# Shaping a nanobody against a clostridial HPr protein

The surface this nanobody covers is mostly the face of a β-sheet, together with neighboring loops and the edge of a helix. It belongs to an HPr family phosphocarrier protein from *Clostridium*.

Target sequence: MIQNYVKINNKTGIHAIPATMITKVAREFEARISMFKSTDYCNACVSTDILSMNLVHGDELLLVAEGYDELQAIEEMKKLIESDFGI

Starting nanobody: QVQLQESGGGLVQAGDSLRLSCAASGRTSSIIIMGWFRQAPGKEREFVAASIRNEYYADSVKGRFTISRNNAKNTVYLQMNSLKPEDTAVYYCVAAAPLPGNSMRRPSGYDYWGQGTQVTVSS

Folding the sequences together gives this model.
Amino acid sequence: MIQNYVKINNKTGIHAIPATMITKVAREFEARISMFKSTDYCNACVSTDILSMNLVHGDELLLVAEGYDELQAIEEMKKLIESDFGI
Amino acid sequence: QVQLQESGGGLVQAGDSLRLSCAASGRTSSIIIMGWFRQAPGKEREFVAASIRNEYYADSVKGRFTISRNNAKNTVYLQMNSLKPEDTAVYYCVAAAPLPGNSMRRPSGYDYWGQGTQVTVSS
């Protein structure tokens, strides 16, 4: 199990397009990937869960990955989540 | 599956301290969250504290209770200081491998529950 902090840098937060991009990347890994905002958490593979978190610019999340490729999963997820999602 | 076993409950006086322990056994590698709930007679189960990398507390216990975790022993602790009669409850150890989305503050956020240990604080 590996954990790391990420910050939402996208100015418009995590709306439907970023949420879909997050799920597509998360589903490429064998590791189970969870995202925590304070005490609330979601499955990174489920876009409706992500949207229900109401993630906005400046929010800090704890990423947690557990599985065979957990190091790669955290690295790629951090890179994506901290990006501007090409928007 | 995972089994949780609490210890350290008892009868104490207001202002006293007590330390609860909870050992996890079985398929523990999937556990991400460990924590504590409590239930007073006639009341709903109430969030007390949870630990992942960070520590989270109910407002009613902040500054008095401390959660800590020993991952090598699969054990979580609750140090309870400055106990009040209002802290009287059965304390449950809880654990989760979080799949689907939920909250550490809800009972439904946890897959595994201990049998509970009684804490009684007399005035």

Numbering runs sequentially along each chain, not by an antibody scheme, and CDR1, CDR2 and CDR3 are the nanobody's binding loops. Residues are the binder's unless assigned to the target. Every structure and binding outcome here is computed, not measured. Each round mutates the running best and is compared with it.

## Round 1: glutamate in place of Arg53, asparagine in place of Ser103, isoleucine in place of Met104

Would these mutations tighten or loosen the grip on the target? Loosen it, by prediction, and no reliable pose emerges.

In CDR2, Arg53 rests against target Gln3, Tyr5 and Leu62. In CDR3, Ser103 hydrogen-bonds to target Asp40, and Met104 lies against target Phe36 and Thr39. Any of the replacements could be responsible, and the starting design stays.

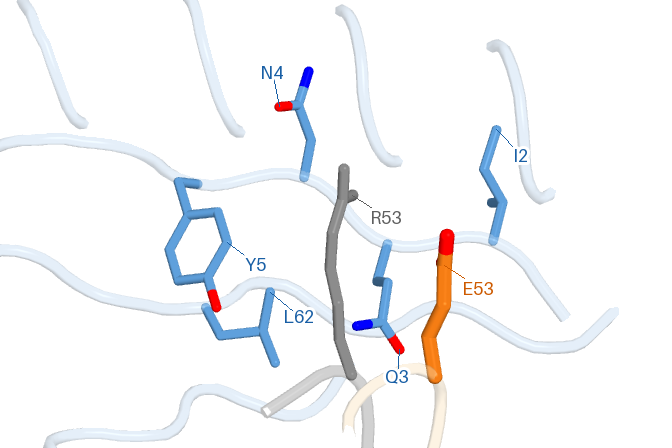
Glutamate (orange) in place of Arg53 (gray), with target residues including Gln3, Tyr5 and Leu62 in blue. Throughout, dashed lines are the polar contacts of just the one model drawn; the text goes by what most predictions agree on, which may be fewer bonds.

## Round 2: glutamate in place of Ala97

How does predicted affinity change with this CDR3 mutation? It falls.

Ala97 has no steady contact to lose, and the variant cannot be placed with confidence, so the contacts offer no explanation. The alanine stays.

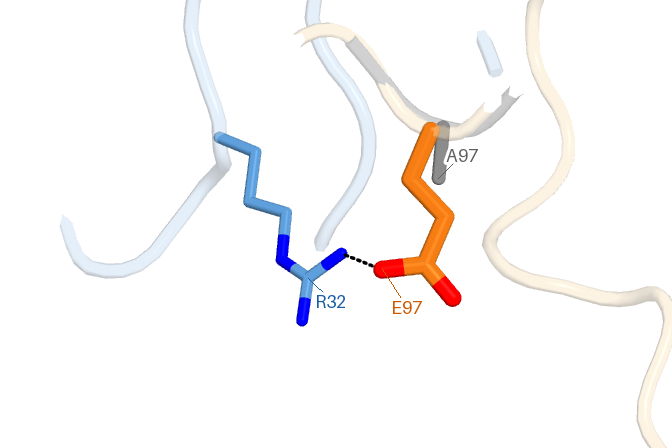
Glutamate in place of Ala97, with target Arg32.

## Round 3: glycine in place of Asn54

What consequence does glycine here have for binding? Modelled binding becomes weaker.

Asn54 in CDR2 hydrogen-bonds to target Tyr5. Glycine has no side chain to offer and makes a loop more flexible, which may be why the pose becomes uncertain. It is dropped.

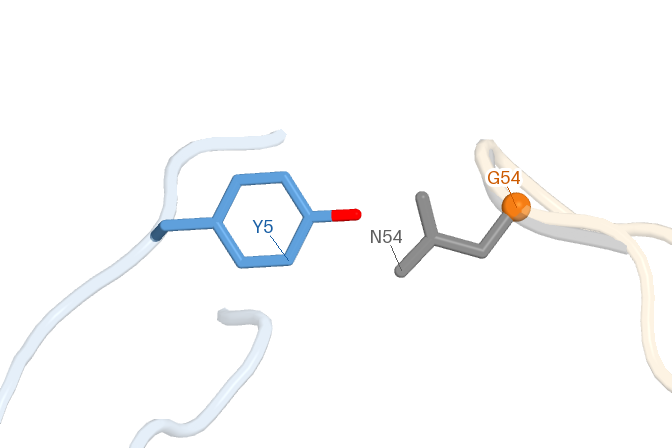
Glycine in place of Asn54, with target Tyr5.

## Round 4: arginine in place of Pro100

What happens to binding in this variant? It is predicted to go up sharply.

Pro100 in CDR3 only grazes target Tyr41 and Asp49. Arginine reaches along target Val46 and forms a salt bridge with Asp49, plausibly because it combines a long hydrocarbon stem with a positive tip. The Leu99 backbone also gains a hydrogen bond to target Asn43, while Ile32 leaves target Met1. This becomes the running best.

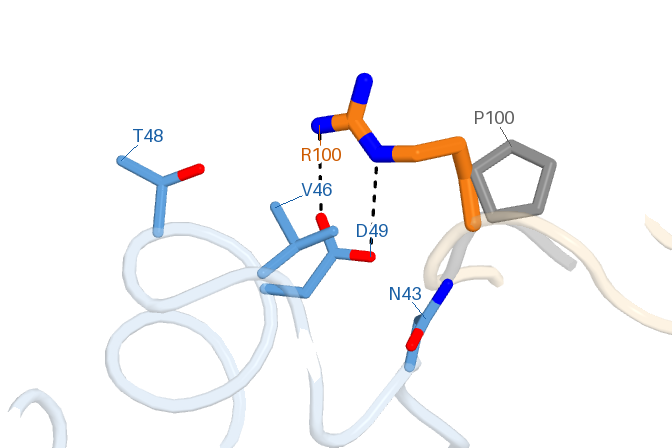
Arginine in place of Pro100, with target Asn43, Val46, Thr48 and Asp49.

## Round 5: methionine in place of Ile32, leucine in place of Met104, glutamate in place of Gly109

Would this trio tighten or loosen the grip? Loosen it greatly, the prediction says.

Leu104 keeps methionine's contacts, and Glu109 still hydrogen-bonds to target Tyr41. In CDR1, however, Met32 trades target Phe36 and Val64 for Met1, and Ile33 loses target Phe36 and Tyr41. Poorer coverage of this hydrophobic patch may be the cost, though no single mutation can be blamed. None is kept.

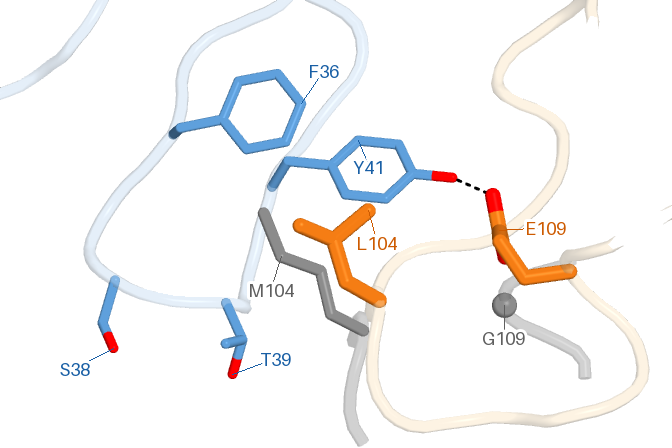
Leucine in place of Met104 and glutamate in place of Gly109, with target Phe36, Ser38, Thr39 and Tyr41.

## Round 6: tyrosine in place of Asn54

How does predicted affinity respond to a ring here? It falls.

Tyrosine keeps the hydrogen bond to target Tyr5 and adds packing against it, so the contacts do not explain the decline. Asparagine stays, having outperformed both a smaller and a larger residue.

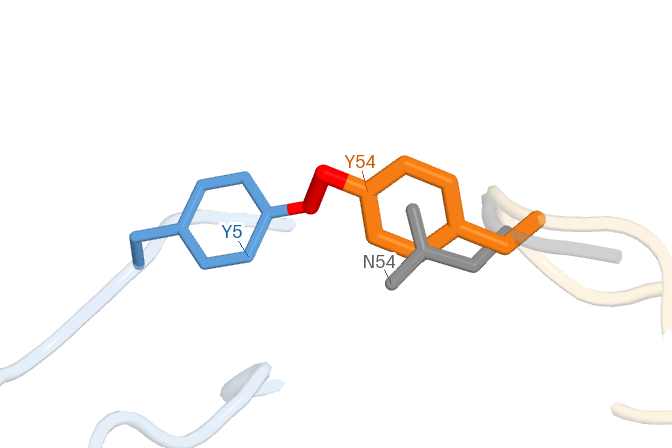
Tyrosine in place of Asn54, with target Tyr5.

## Round 7: glutamine in place of Pro98, tyrosine in place of Arg105, phenylalanine in place of Gly109

What consequence do these CDR3 mutations have? Predicted binding becomes much weaker, with no dependable pose.

Pro98 and the Gly109 backbone both meet target Tyr41, while Arg105 hydrogen-bonds to target Thr39. Proline and glycine have distinctive backbone preferences, so replacing them could reshape the loop. The set is discarded.

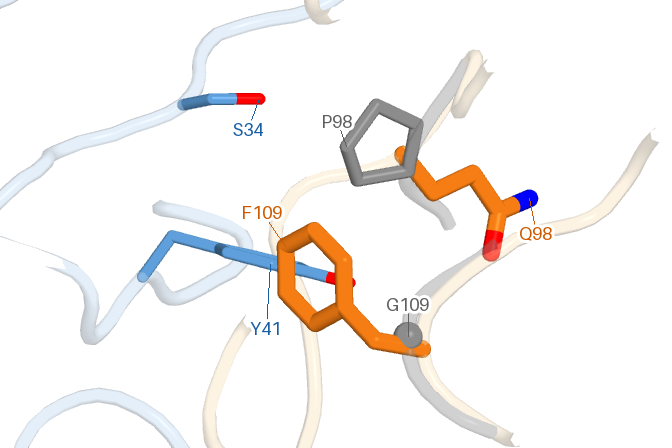
Glutamine in place of Pro98 and phenylalanine in place of Gly109, laid onto the earlier pose, with target Ser34 and Tyr41.

## Round 8: arginine in place of Ser29, valine in place of Ile52, threonine in place of Glu55

What happens to binding in this variant? It is expected to go up.

In CDR1, Arg29 merely brushes target Glu66, as serine did, though it brings an opposite charge nearby. In CDR2, the smaller Val52 still covers target Phe36 and Leu62, and position 55 remains without a steady contact. Arg53 gains a backbone hydrogen bond to target Gln3, and Asn54 settles against target Tyr5. Credit cannot be divided, and all three mutations enter the running best.

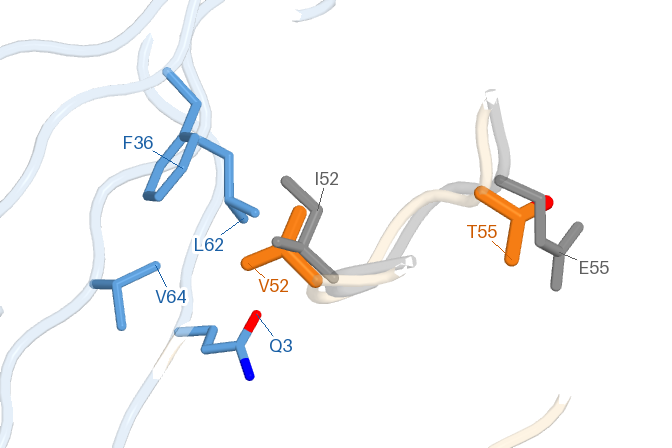
Valine in place of Ile52 and threonine in place of Glu55, with target Gln3, Phe36, Leu62 and Val64.

## Round 9: tyrosine in place of Ile33, leucine in place of Arg53, tyrosine in place of Pro98

Would these mutations tighten or loosen the grip? Loosen it severely, in a prediction that finds no convincing pose.

Ile33 and Pro98 already touch target Tyr41, so two new rings might crowd it. Leucine also lacks arginine's reach across target Gln3, Tyr5 and Leu62. None is carried forward.

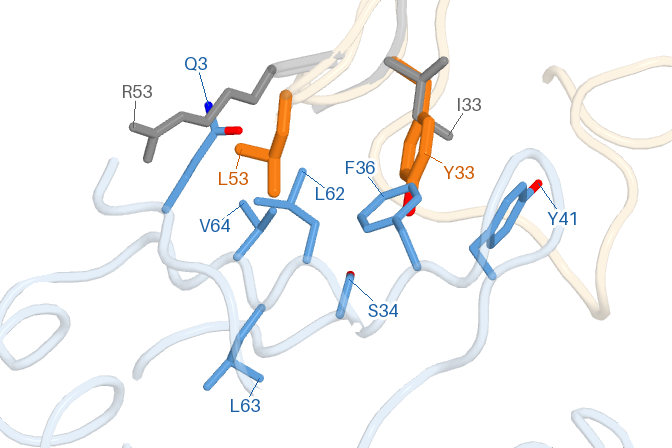
Leucine in place of Arg53 and tyrosine in place of Ile33, laid onto the earlier pose, with target Gln3, Phe36, Tyr41 and Leu62.

## Round 10: valine in place of Ile31, arginine in place of Val52, tryptophan in place of Tyr56

How does predicted affinity change? It falls steeply, and the pose is unresolved.

Ile31 in CDR1 hardly reaches target Met1, but Val52 sits on hydrophobic target Phe36 and Leu62, an awkward home for a charge. Tryptophan also lacks the hydroxyl with which Tyr56 can bond to the backbone of target Ser38. Both are only suspects, and the set is dropped.

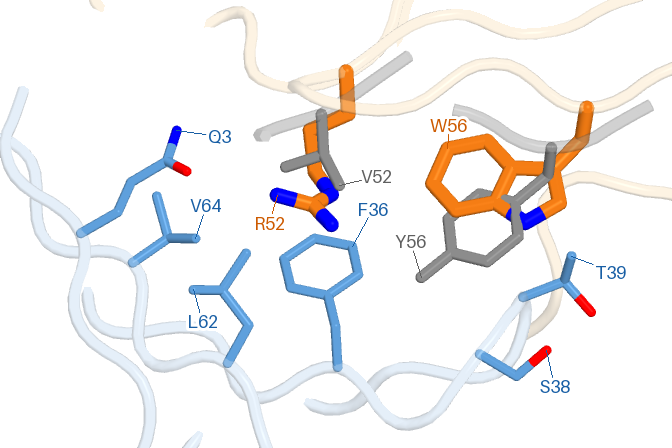
Arginine in place of Val52 and tryptophan in place of Tyr56, with target Phe36, Ser38, Thr39 and Leu62.

## Round 11: glutamate in place of Ala97

What consequence does this mutation have in the current design? Computed binding becomes stronger.

Ala97 now skims target Arg32, and glutamate turns that proximity into a salt bridge. Pro98 also gains contact with target Ser34. The same mutation lost in round 2, so the changes adopted since may have positioned the loop to use it. Glu97 joins the running best.

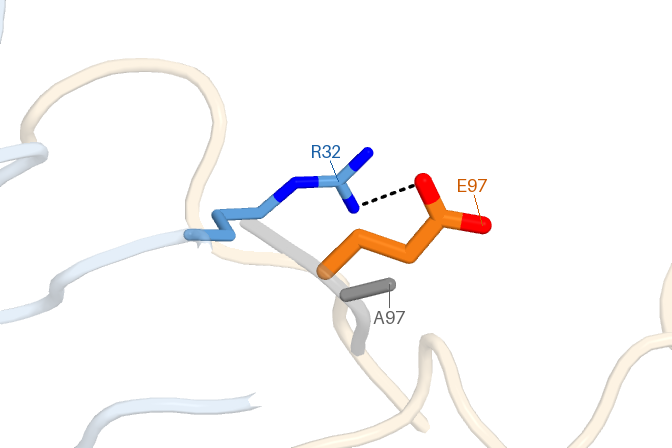
Glutamate in place of Ala97, with target Arg32.

## Round 12: leucine in place of Tyr56

What happens to binding with leucine at this CDR2 position? It is predicted to go down sharply.

Tyrosine lies against target Ser38 and Thr39 and hydrogen-bonds to the Ser38 backbone. Leucine retains only the Thr39 contact, suggesting that this polar loop favors a broad ring with a suitably placed hydroxyl. Tyrosine stays.

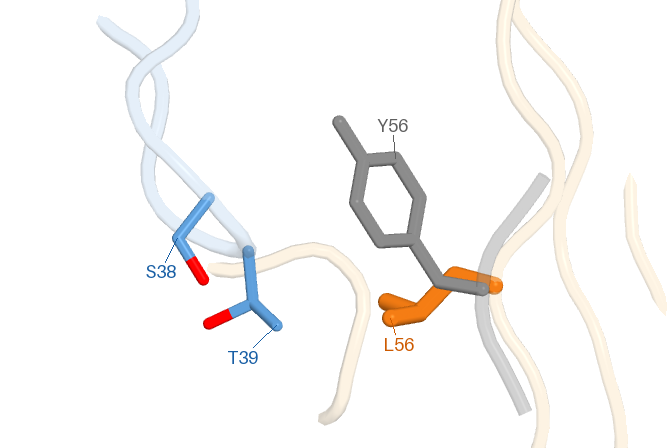
Leucine in place of Tyr56, with target Ser38 and Thr39.

## Round 13: glutamate in place of Ile31

Would this mutation tighten or loosen the grip? Loosen it considerably, as modelled.

Where isoleucine only brushed target Met1, glutamate contacts target Met1, Val64 and Glu66 and forms a salt bridge with target Arg32. But like charges now meet: Glu31 near target Glu66, and Arg29 near target Arg32. Ile32 also loses target Phe36 and Val64. These costs probably outweigh the new bridge, and the mutation is discarded.

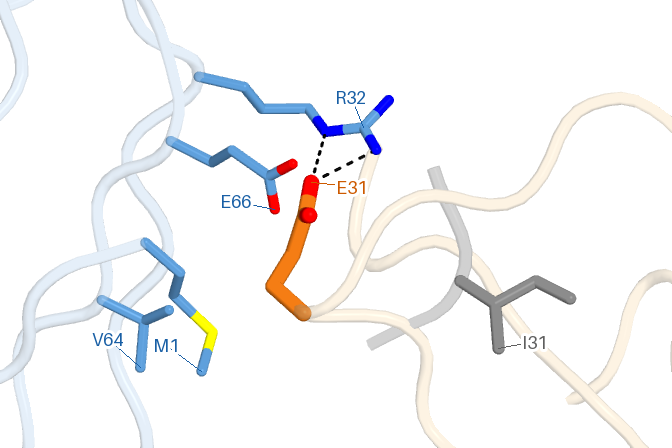
Glutamate in place of Ile31, with the old binder laid onto the new pose, beside target Met1, Arg32, Val64 and Glu66.

## Round 14: tryptophan in place of Asn102

How does predicted affinity respond to this CDR3 mutation? It drops a long way.

Both residues touch target Tyr41 and pair with it backbone to backbone, and Pro98 even gains a hydrogen bond to target Asn43. Nothing in these contacts accounts for the loss. Asparagine stays.

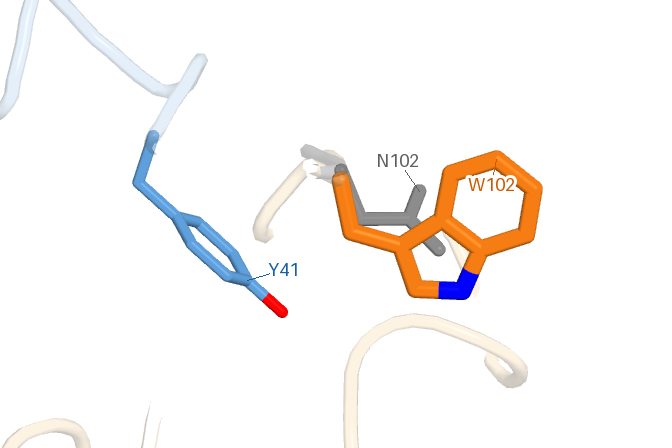
Tryptophan in place of Asn102, with target Tyr41.

## Round 15: asparagine in place of Pro98, methionine in place of Arg100, glutamine in place of Met104

What consequence do these mutations have? Expected binding becomes far weaker, without a trustworthy pose.

Methionine cannot form Arg100's salt bridge with target Asp49. The other mutations put polar groups where Pro98 and Met104 meet the target's aromatic rings. Each could contribute, and none is kept.

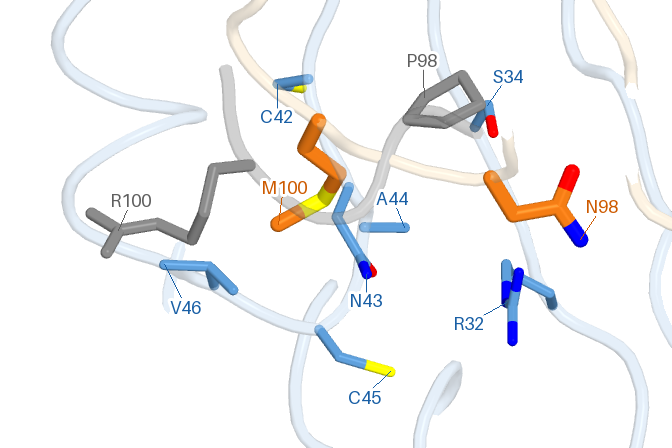
Methionine in place of Arg100 and asparagine in place of Pro98, laid onto the earlier pose, with target Ser34, Asn43 and Val46.

## Round 16: tryptophan in place of Ile32

What happens to binding in this variant? It is predicted to go down.

Tryptophan spreads across the target's sheet, reaching Met1, Arg32, Ser34 and Val64 and hydrogen-bonding to Glu66. Yet it gives up isoleucine's contact with target Phe36, as methionine did in round 5. That contact may matter more than broad coverage, and isoleucine stays.

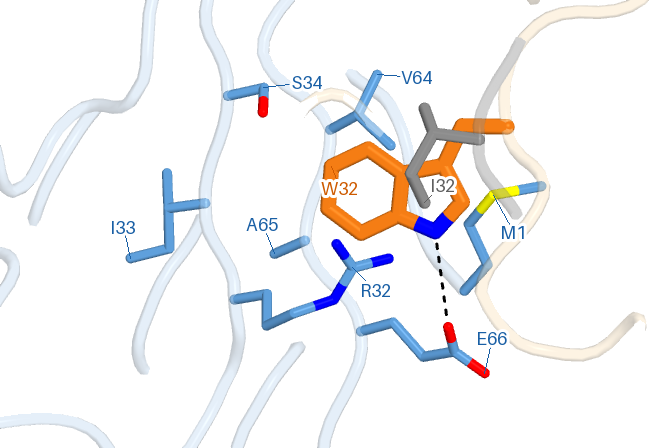
Tryptophan in place of Ile32, with target Met1, Arg32, Ser34, Val64 and Glu66.

## Round 17: phenylalanine in place of Ile31

Would this ring tighten or loosen the grip? Loosen it, according to the prediction.

Like isoleucine, it scarcely reaches target Met1. Elsewhere, Ser103 gains a hydrogen bond to target Asp40, but Glu97 comes close to target Glu66. That repulsion is a possible cause, and the mutation is dropped.

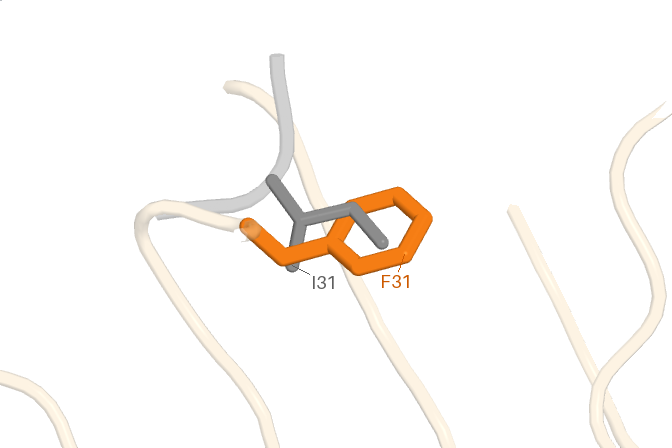
Phenylalanine in place of Ile31, with no target residue near enough to draw.

## Round 18: leucine in place of Pro98

How does predicted affinity change with this mutation? It falls markedly.

Leucine keeps target Tyr41 but trades target Ser34 for Phe36. Meanwhile Ile32 loses target Phe36 and Val64, and Val52 loses target Leu62. The larger side chain seems to unseat other loops, so proline stays.

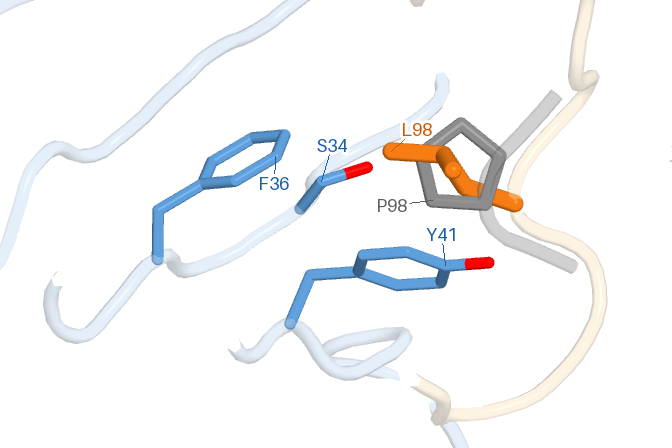
Leucine in place of Pro98, with target Ser34, Phe36 and Tyr41.

## The final design

The overall best comes from round 11 and carries Arg29, Val52, Thr55, Glu97 and Arg100. It is predicted to bind far better than the start, with a confidently modelled interface in which Arg29 also forms a salt bridge with target Glu66.

Final sequence: QVQLQESGGGLVQAGDSLRLSCAASGRTRSIIIMGWFRQAPGKEREFVAASVRNTYYADSVKGRFTISRNNAKNTVYLQMNSLKPEDTAVYYCVAAEPLRGNSMRRPSGYDYWGQGTQVTVSS

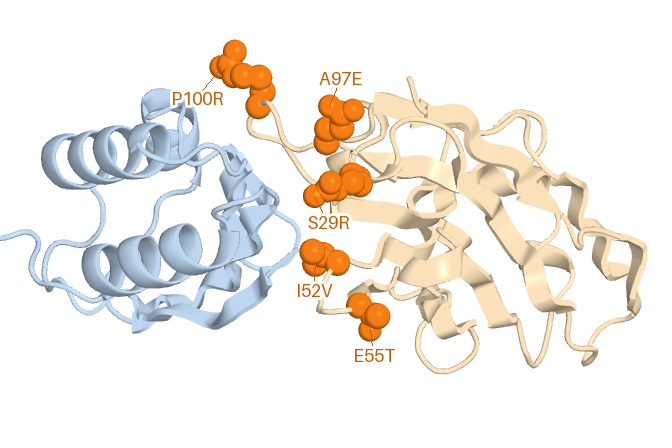
The final complex, with the target pale blue, the binder pale orange and side chains that differ from the start as orange spheres.

## What this target wants

The predictions favor nonpolar side chains of modest size over target Phe36, Tyr41, Leu62 and Val64, supplied by Ile32, Ile33, Val52, Pro98 and Met104. Around this core they favor matched charges: Arg100 with target Asp49, Glu97 with target Arg32 once the other adopted mutations are present, and, less certainly, Arg29 with target Glu66.

Polar contacts complete the preferred interface. Tyr56 and Arg105 meet the target's Ser38–Thr39 loop, Arg53 and Asn54 meet target Gln3 and Tyr5, and the CDR3 backbone bonds to target Thr39, Tyr41, Asn43 and Asp49.

The predictions disfavor large rings at binder positions 31, 32, 54 and 102, replacing Pro98 or Tyr56, and bringing like charges together near target Arg32 and Glu66. They also give little reward for extra contacts that come at the expense of Ile32's place on target Phe36.